The starting design is a helical minibinder of 69 residues, and its target is peptide-methionine (R)-S-oxide reductase.

Target sequence: MSPSLDSSPSSLPAVFPGARPEEEWRALLNEEQYRILRQKGTEKPFANRYDKHYSTHGTYNCAACDKPLYRADQKFKSSCGWPAYYDSIQGAVTRLRDPRFPDSPASEIVCANCGGHLGHVFAGEGFPTPTNQRHCVNSVSIRFEDGGLERD

Starting design: NEMKELLKLFKKLLKEYPKKATPELREAFNDFRIWVAEYLEYGDDDEYDKKVFEYYKKQFEKHKKKVEQ

Structure prediction before any mutation:
């Protein structure tokens, strides 16, 4: 009997394919990027690049390793002061338990390739989205890519 | 401390008004929970921390008025 694709193996995804030594990340990332992506910081609310950024196409990629994480059509309006997504590109984001919140529906979300901290996902808030989930993502953790040569 | 007290007030509000609670109220509570946890671990009570706390106090008062109307 084959394993179901619904039950992701948990032990191997803790080793990220794009992992690097922390000293290499320090050389590649600016100070704020390092604090957030590598040290699990949270950017200041209301002063971020992508909170009110919307596009009809393109992706938001990991700022550290450039893996596409969210399609533009997965972004939705919320009032939280950070960019919000109702889902990720399949396989792009790993959910980790946050031991500070054992009784919460909140999970930490990280880039599945490099392990960079993205923020948290919450379930059950009631926004009118297909998933009833909100990936609350630090703008510093991502970079928008508009998809290249497409015309509007 | 007053941040933990505000968390308790948010939680009580959500418990008292589950049908009137908006996604924005739940969002504010969830975000504030994360911030308080980071504050308790790393916070310095500087001007930034004070501004963030004042923001959540205002959010609480706004949402309280909405659900009690």
């Amino acid at each position: 009997m084959s394993p179901s694709l619904d039950s992701s193996p948990s032990s191997l995804p803790a080793v990220f394919p794009g992992a690097r030594p922390e000293e290499e990340w320090r050389a590649l990332l600016n100070e704020e990027q390092y604090r957030i992506l590598r040290q699990k910081g949270t950017e200041k609310p209301f002063a971020n690049r992508y909170d009110k950024h919307y596009s009809t196409h393109g992706t938001y990629n990991c700022a550290a390793c450039d893996k596409p994480l969210y399609r533009a059509d997965q972004k939705f309006k919320s009032s939280c002061g950070w960019p919000a997504y109702y889902d990720s590109i399949q396989g792009a984001v790993t959910r980790l338990r946050d031991p500070r919140f054992p009784d919460s529906p909140a999970s930490e979300i990280v880039c599945a390739n490099c392990g960079g901290h993205l923020g948290h996902v919450f379930a059950g808030e009631g926004f009118p989205t297909p998933t009833n989930q909100r990936h609350c993502v630090n703008s510093v953790s991502i970079r928008f890519e508009d998809g290249g040569l497409e015309r509007d | 401390n007053e941040m933990k007290e505000l968390l308790k007030l948010f939680k009580k509000l959500l418990k008292e008004y589950p049908k009137k609670a908006t996604p924005e109220l739940r969002e504010a509570f969830n975000d504030f929970r994360i911030w308080v946890a980071e504050y308790l671990e790393y916070g310095d009570d500087d001007e930034y921390d004070k501004k963030v706390f004042e923001y959540y106090k205002k959010q609480f008062e706004k949402h309280k008025k909405k659900v009690e109307q």

The binder's second helix makes most of the contacts. It runs from the target's Gly126 and Phe127, past Arg134 and Trp82, to a patch formed by Phe101, His120 and Phe122. The third helix rests on the target's loop from Lys44 to Phe46. All structures and binding outcomes here are computed from models of the complex, not measured. Each variant mutates the best design so far, initially the starting design, and is compared with it.

## Variant 1

Binder Arg26 hydrogen-bonds to the backbone of target Glu125, and Ile34 packs against target Phe101, His120 and Phe122. What happens with alanine in place of Arg26 and aspartate in place of Ile34?

Prediction: Computed binding goes down sharply, and the model cannot place the binder reliably. Putting a charge against an aromatic patch is probably costly, though losing the arginine may also matter.

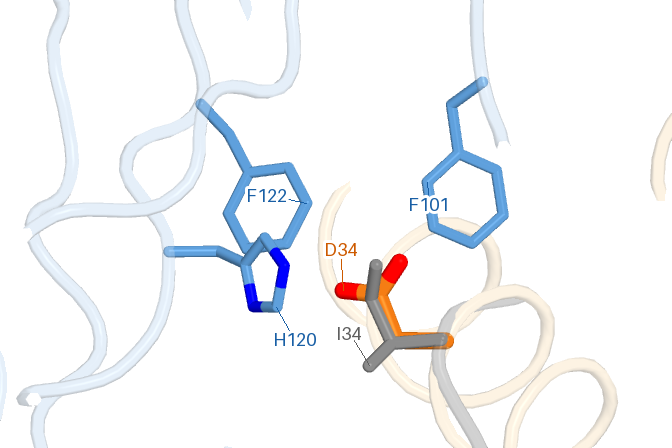
Aspartate in place of Ile34, overlaid on the earlier pose beside Phe101, His120 and Phe122, with the old side chain gray, the new one orange and target residues blue. Throughout, dashed lines are the polar contacts of just the one model drawn; the description keeps to bonds found in a majority of the models.

## Variant 2

Binder Pro23 rests on target Gly126 and Phe127, while Asp31 touches target Trp82 and forms a salt bridge with Arg134. How do isoleucine in place of Pro23 and asparagine in place of Asp31 fare?

Prediction: The calculation disfavors them. Ile23 adds contact with target Glu125, and Asn31 hydrogen-bonds to Arg134 and the Cys80 backbone. These neutral bonds may not make up for the lost charge pair.

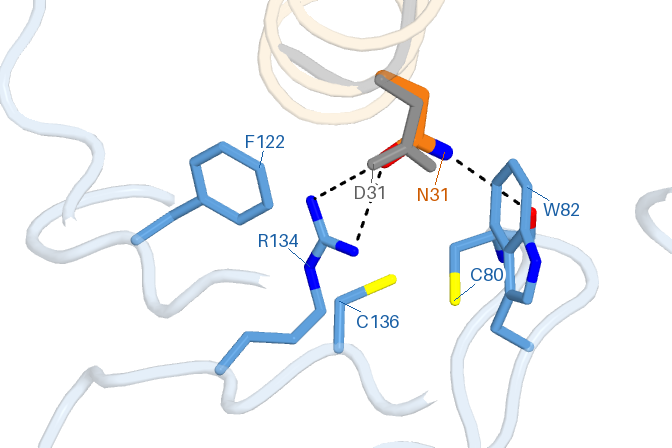
Asparagine in place of Asp31, near target Cys80, Trp82 and Arg134.

## Variant 3

Binder Pro23 lies against target Gly126 and Phe127, and Ala37 against Phe101. What follows from phenylalanine in place of Pro23 and threonine in place of Ala37?

Prediction: The predicted effect is negative. Both keep their partners and Phe23 also reaches target Pro128, but binder Glu27 and Glu38 lose hydrogen bonds. The contacts offer no clear explanation.

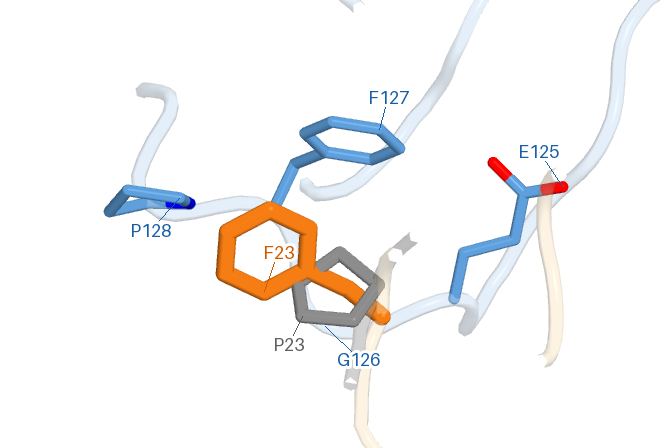
Phenylalanine in place of Pro23, beside the target loop from Glu125 to Pro128.

## Variant 4

Binder Glu24 grazes target Ser79 and Phe127. Glu27 hydrogen-bonds to the target's Ser78 to Cys80 loop and pairs with Arg134, while Asn30 touches Phe122 and bonds to Glu125. What about aspartate in place of Glu24, lysine in place of Glu27 and phenylalanine in place of Asn30?

Prediction: The variant is strongly disfavored by the calculation and has no dependable pose. Lysine may repel Arg134, and phenylalanine cannot supply the asparagine's hydrogen bond.

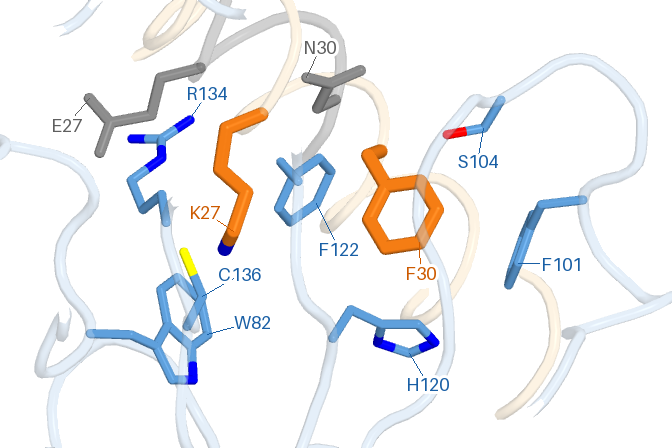
Lysine in place of Glu27 and phenylalanine in place of Asn30, with target Trp82, Phe122 and Arg134.

## Variant 5

Binder Ala37 touches target Phe101, while Asp44 sits in a loop with no lasting target contact. How does the design respond to histidine in place of Ala37 and glutamate in place of Asp44?

Prediction: Computed binding goes up, and both mutations carry forward. His37 packs against target Arg100 as well as Phe101, and binder Glu38 gains a salt bridge with target Arg35. Since Glu44 stays unengaged, the histidine's broader contact is the likelier cause.

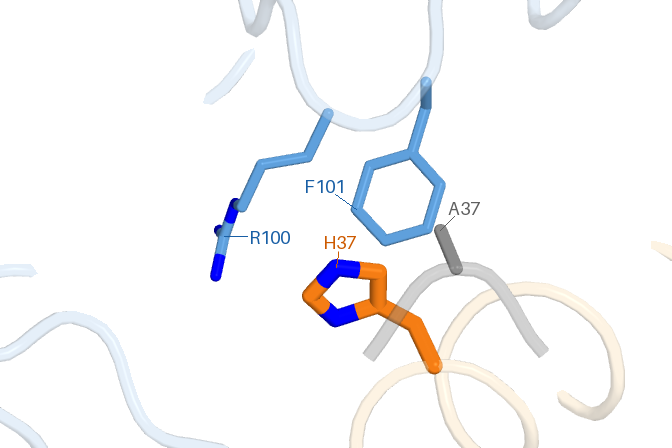
Histidine in place of Ala37, against target Arg100 and Phe101.

## Variant 6

Binder Glu27 hydrogen-bonds to the target's Ser78 to Cys80 loop, touches Phe127 and pairs with Arg134, while Arg33 bonds to target Ser104. What does methionine in place of both Glu27 and Arg33 do?

Prediction: The predicted effect is positive, and this becomes the best design so far. Met27 packs against target Ser78, Cys80, Phe127 and Arg134, and Met33 against Phe101 and Ser104. Flexible nonpolar chains may suit these partly aromatic surfaces, since burying them avoids the cost of stripping water from a charge.

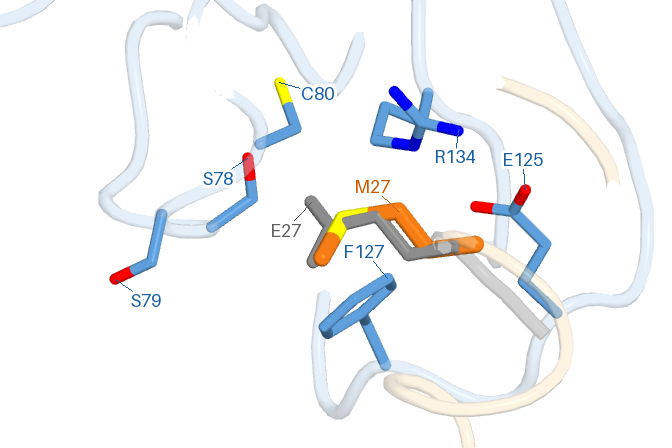
Methionine in place of Glu27, among target Ser78, Cys80, Phe127 and Arg134.

## Variant 7

Binder Arg26 leans on target Glu125, and His37 on Arg100 and Phe101. What comes of lysine in place of Arg26 and tyrosine in place of His37?

Prediction: Computed binding goes down. Lys26 keeps its partner, but Tyr37 touches only Phe101, and binder Lys11 loses a salt bridge with target Asp103. The larger ring may fit less well beside Arg100.

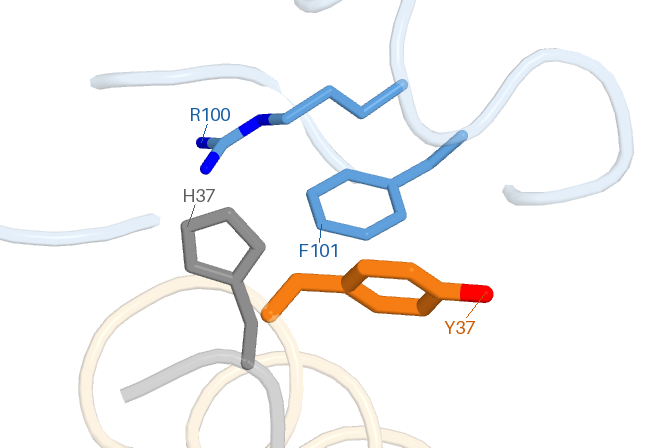
Tyrosine in place of His37, with target Arg100 and Phe101.

## Variant 8

Binder Asp31 touches target Trp82 and pairs with Arg134, Asp46 pairs with target Lys44, and Tyr56 brushes Trp82. What is the effect of glutamate in place of Asp31, asparagine in place of Asp46 and arginine in place of Tyr56?

Prediction: The predicted effect is strongly negative, and the binder shifts position. Glu31 keeps its salt bridge but trades Trp82 for Phe122, Asn46 lets go of Lys44, and Arg56 remains peripheral. The longer acid and the lost charge pair could both contribute.

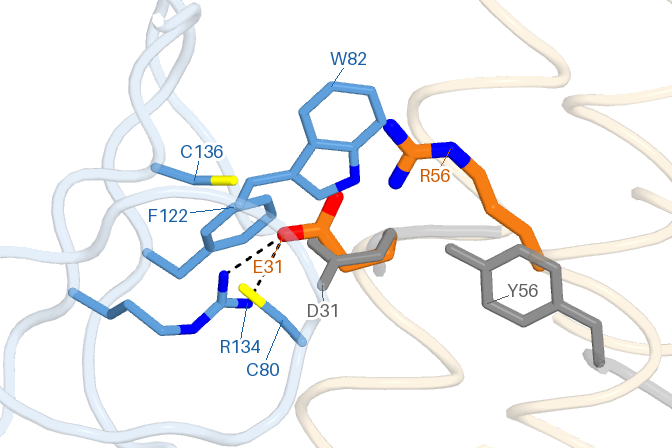
Glutamate in place of Asp31 and arginine in place of Tyr56, near target Trp82, Phe122 and Arg134.

## Variant 9

Binder Pro23 now touches target Glu125, Gly126 and Phe127, and Tyr42 lies against target Arg35. How do alanine in place of Pro23 and glutamate in place of Tyr42 compare?

Prediction: The pair is disfavored by the calculation. Glu42 forms a salt bridge with Arg35, but Ala23 no longer reaches Glu125. An exposed charge pair may be worth less than the packing given up.

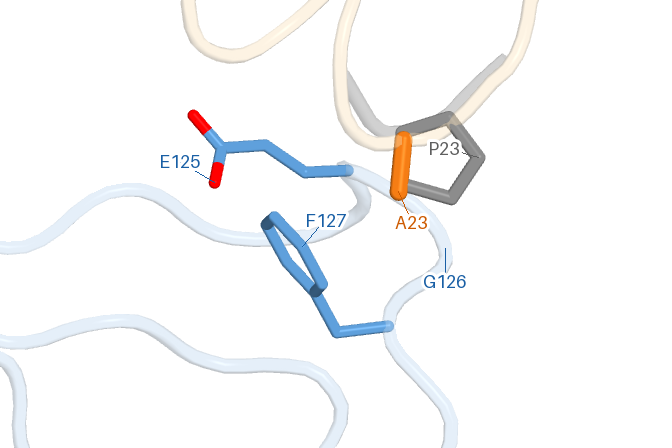
Alanine in place of Pro23, beside target Glu125, Gly126 and Phe127.

## Variant 10

Binder Arg26 touches target Glu125, while Glu38 pairs with target Arg35 and hydrogen-bonds to the Thr42 backbone. What happens with glutamine in place of Arg26 and leucine in place of Glu38?

Prediction: Computed binding goes down steeply. Gln26 still touches Glu125, and Leu38 packs against target Thr42 and Phe101. Leucine can form neither of the glutamate's polar links, a plausible source of the drop.

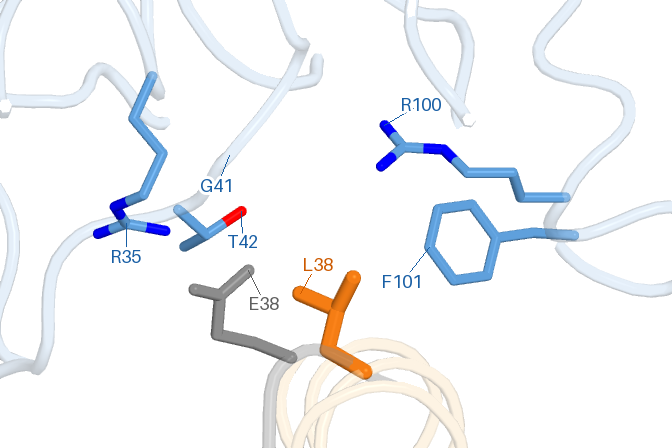
Leucine in place of Glu38, near target Arg35, Thr42 and Phe101.

## Variant 11

Binder Pro23 covers target Glu125 to Phe127, and His37 spans Arg100 and Phe101. What results from alanine in place of both Pro23 and His37?

Prediction: The predicted effect is negative. Ala23 loses Glu125 and Ala37 loses Arg100, suggesting that a methyl group covers too little surface at one or both sites.

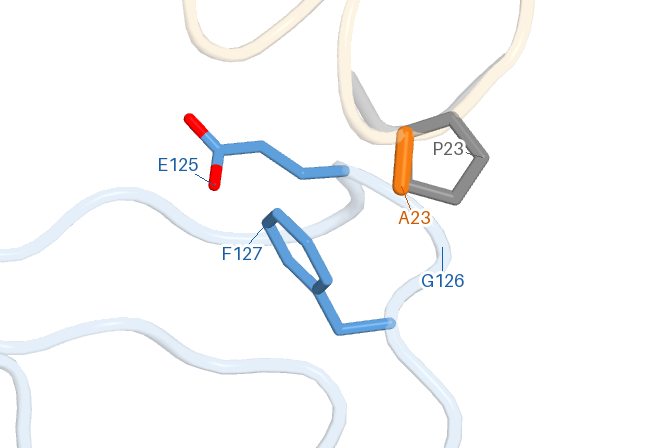
Alanine in place of Pro23, next to the target's Glu125 to Phe127 loop.

## Variant 12

Binder Met27 sits among target Ser78, Cys80, Phe127 and Arg134, while Asn30 touches Phe122 and bonds to Glu125. How does leucine in place of both Met27 and Asn30 fare?

Prediction: The calculation heavily disfavors it and settles on no trustworthy pose. Branched leucine may fit poorly at 27, and at 30 it cannot hydrogen-bond to Glu125.

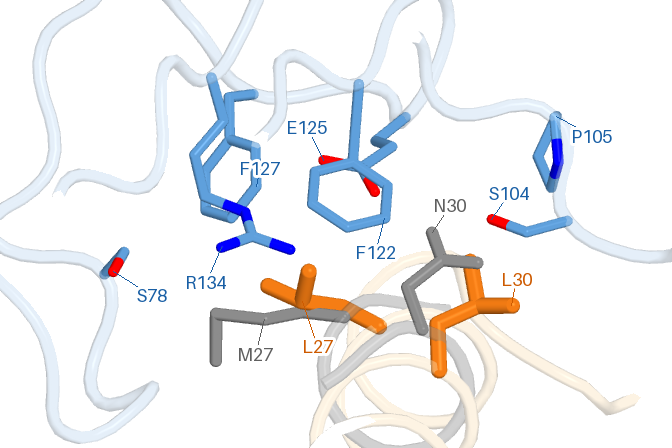
Leucine in place of Met27 and Asn30, with target Phe122, Glu125, Phe127 and Arg134.

## Variant 13

Binder Met27 contacts target Ser78, Cys80, Phe127 and Arg134, and Trp35 rests on target Pro45. What about tryptophan in place of Met27 and tyrosine in place of Trp35?

Prediction: Computed binding goes down a long way. Tyr35 keeps Pro45, while Trp27 leaves Cys80 and hydrogen-bonds to target Glu125. Binder Pro23 loses Glu125 and Phe127, so the bulky ring may be crowding that loop.

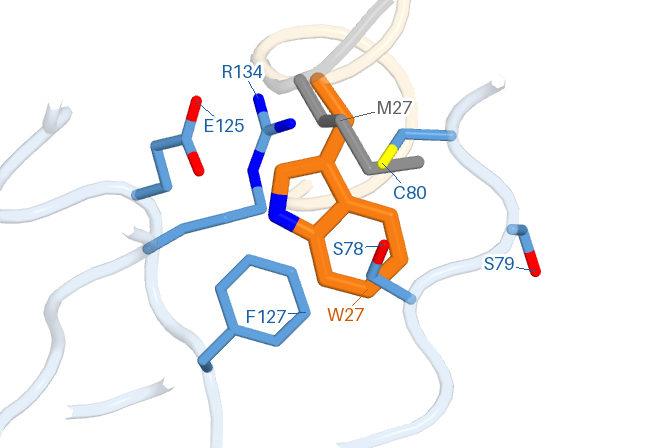
Tryptophan in place of Met27, near target Ser78, Glu125, Phe127 and Arg134.

## Variant 14

Binder Met27 packs against target Ser78, Cys80, Phe127 and Arg134, and His37 against Arg100 and Phe101. What follows from arginine in place of Met27 and aspartate in place of His37?

Prediction: The predicted effect is large and negative, although Asp37 forms a salt bridge with Arg100. Arg27 bonds to the backbone of target Glu125 and Gly126 and leaves Ser78, Cys80 and Arg134, perhaps repelled by the like charge.

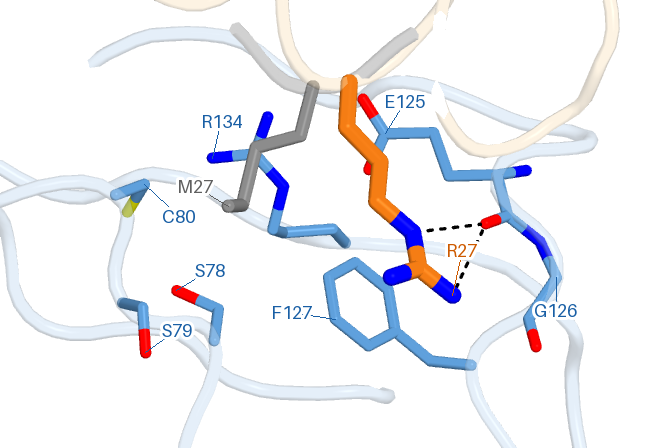
Arginine in place of Met27, with target Glu125, Gly126, Phe127 and Arg134.

## Variant 15

Binder Tyr42 touches target Arg35, Tyr55 touches target Phe46, and Lys66 has no regular partner. What is the effect of asparagine in place of Tyr42, lysine in place of Tyr55 and glutamate in place of Lys66?

Prediction: The variant is favored by the calculation, and all three mutations are kept. Asn42 only skims Arg35, and Glu66 remains free. Lys55 stays on Phe46, now joined by binder Val52 and Tyr56. The slimmer lysine may let the third helix settle around that ring, though no mutation is tested alone.

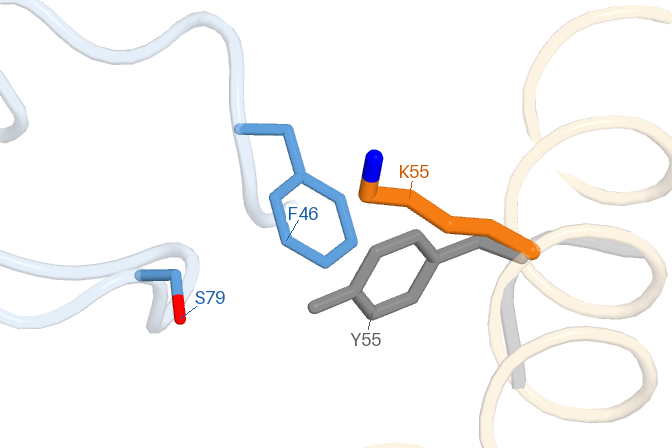
Lysine in place of Tyr55, near target Phe46 and Ser79.

## Variant 16

Binder Met27 touches target Ser78, Cys80, Phe127 and Arg134, Val52 touches Pro45 and Phe46, and Tyr56 touches Phe46. What comes of histidine in place of Met27, leucine in place of Val52 and methionine in place of Tyr56?

Prediction: Computed binding goes down sharply. His27 hydrogen-bonds to Ser78 and Arg134 but leaves Cys80, Leu52 keeps its partners, and Met56 disengages. Binder Asp31 also loses target Trp82. The lost packing probably outweighs the new polar bonds.

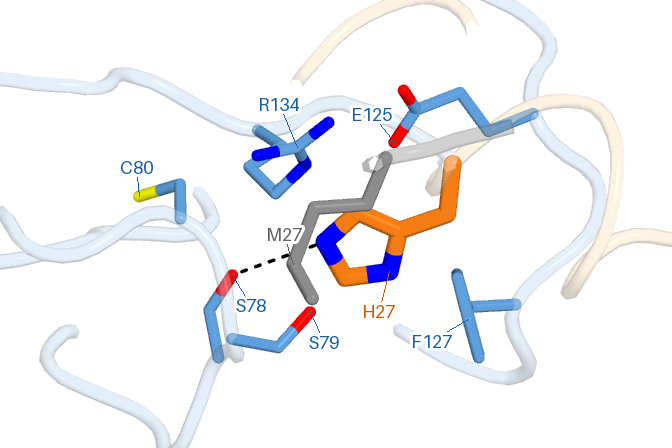
Histidine in place of Met27, among target Ser78, Phe127 and Arg134.

## What the predictions favor

The best design overall is variant 15, which carries Met27, Met33, His37, Asn42, Glu44, Lys55 and Glu66. Its predicted binding is far better than the starting design's, and its interface is modeled with confidence.

Final design: NEMKELLKLFKKLLKEYPKKATPELRMAFNDFMIWVHEYLENGEDDEYDKKVFEKYKKQFEKHKKEVEQ

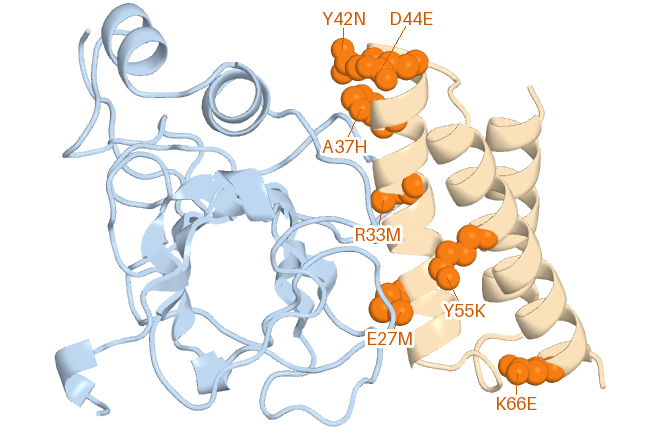
The final complex, with the target pale blue, the binder pale orange and side chains that differ from the start as orange spheres.

Because mutations always come in groups, preferences at single positions are inferences. Along the second helix, the predictions favor close packing: proline at 23 on the target's Glu125 to Phe127 loop, flexible methionine at 27 between Cys80 and Phe127, and methionine at 33, isoleucine at 34 and histidine at 37 around Phe101. They also favor retaining binder Arg26 beside target Glu125, Asn30 bonded to that same glutamate, the short acid Asp31 at target Arg134, and Glu38 at target Arg35 and Thr42. On the third helix, they favor Val52, Lys55 and Tyr56 gathered around target Phe46.

The predictions argue against positive, branched or ring-bearing side chains at binder position 27, a charge at 34, and nonpolar replacements at 30 or 38. They also discourage giving up packing for an extra salt bridge or hydrogen bond, a trade that repeatedly accompanies lower computed binding.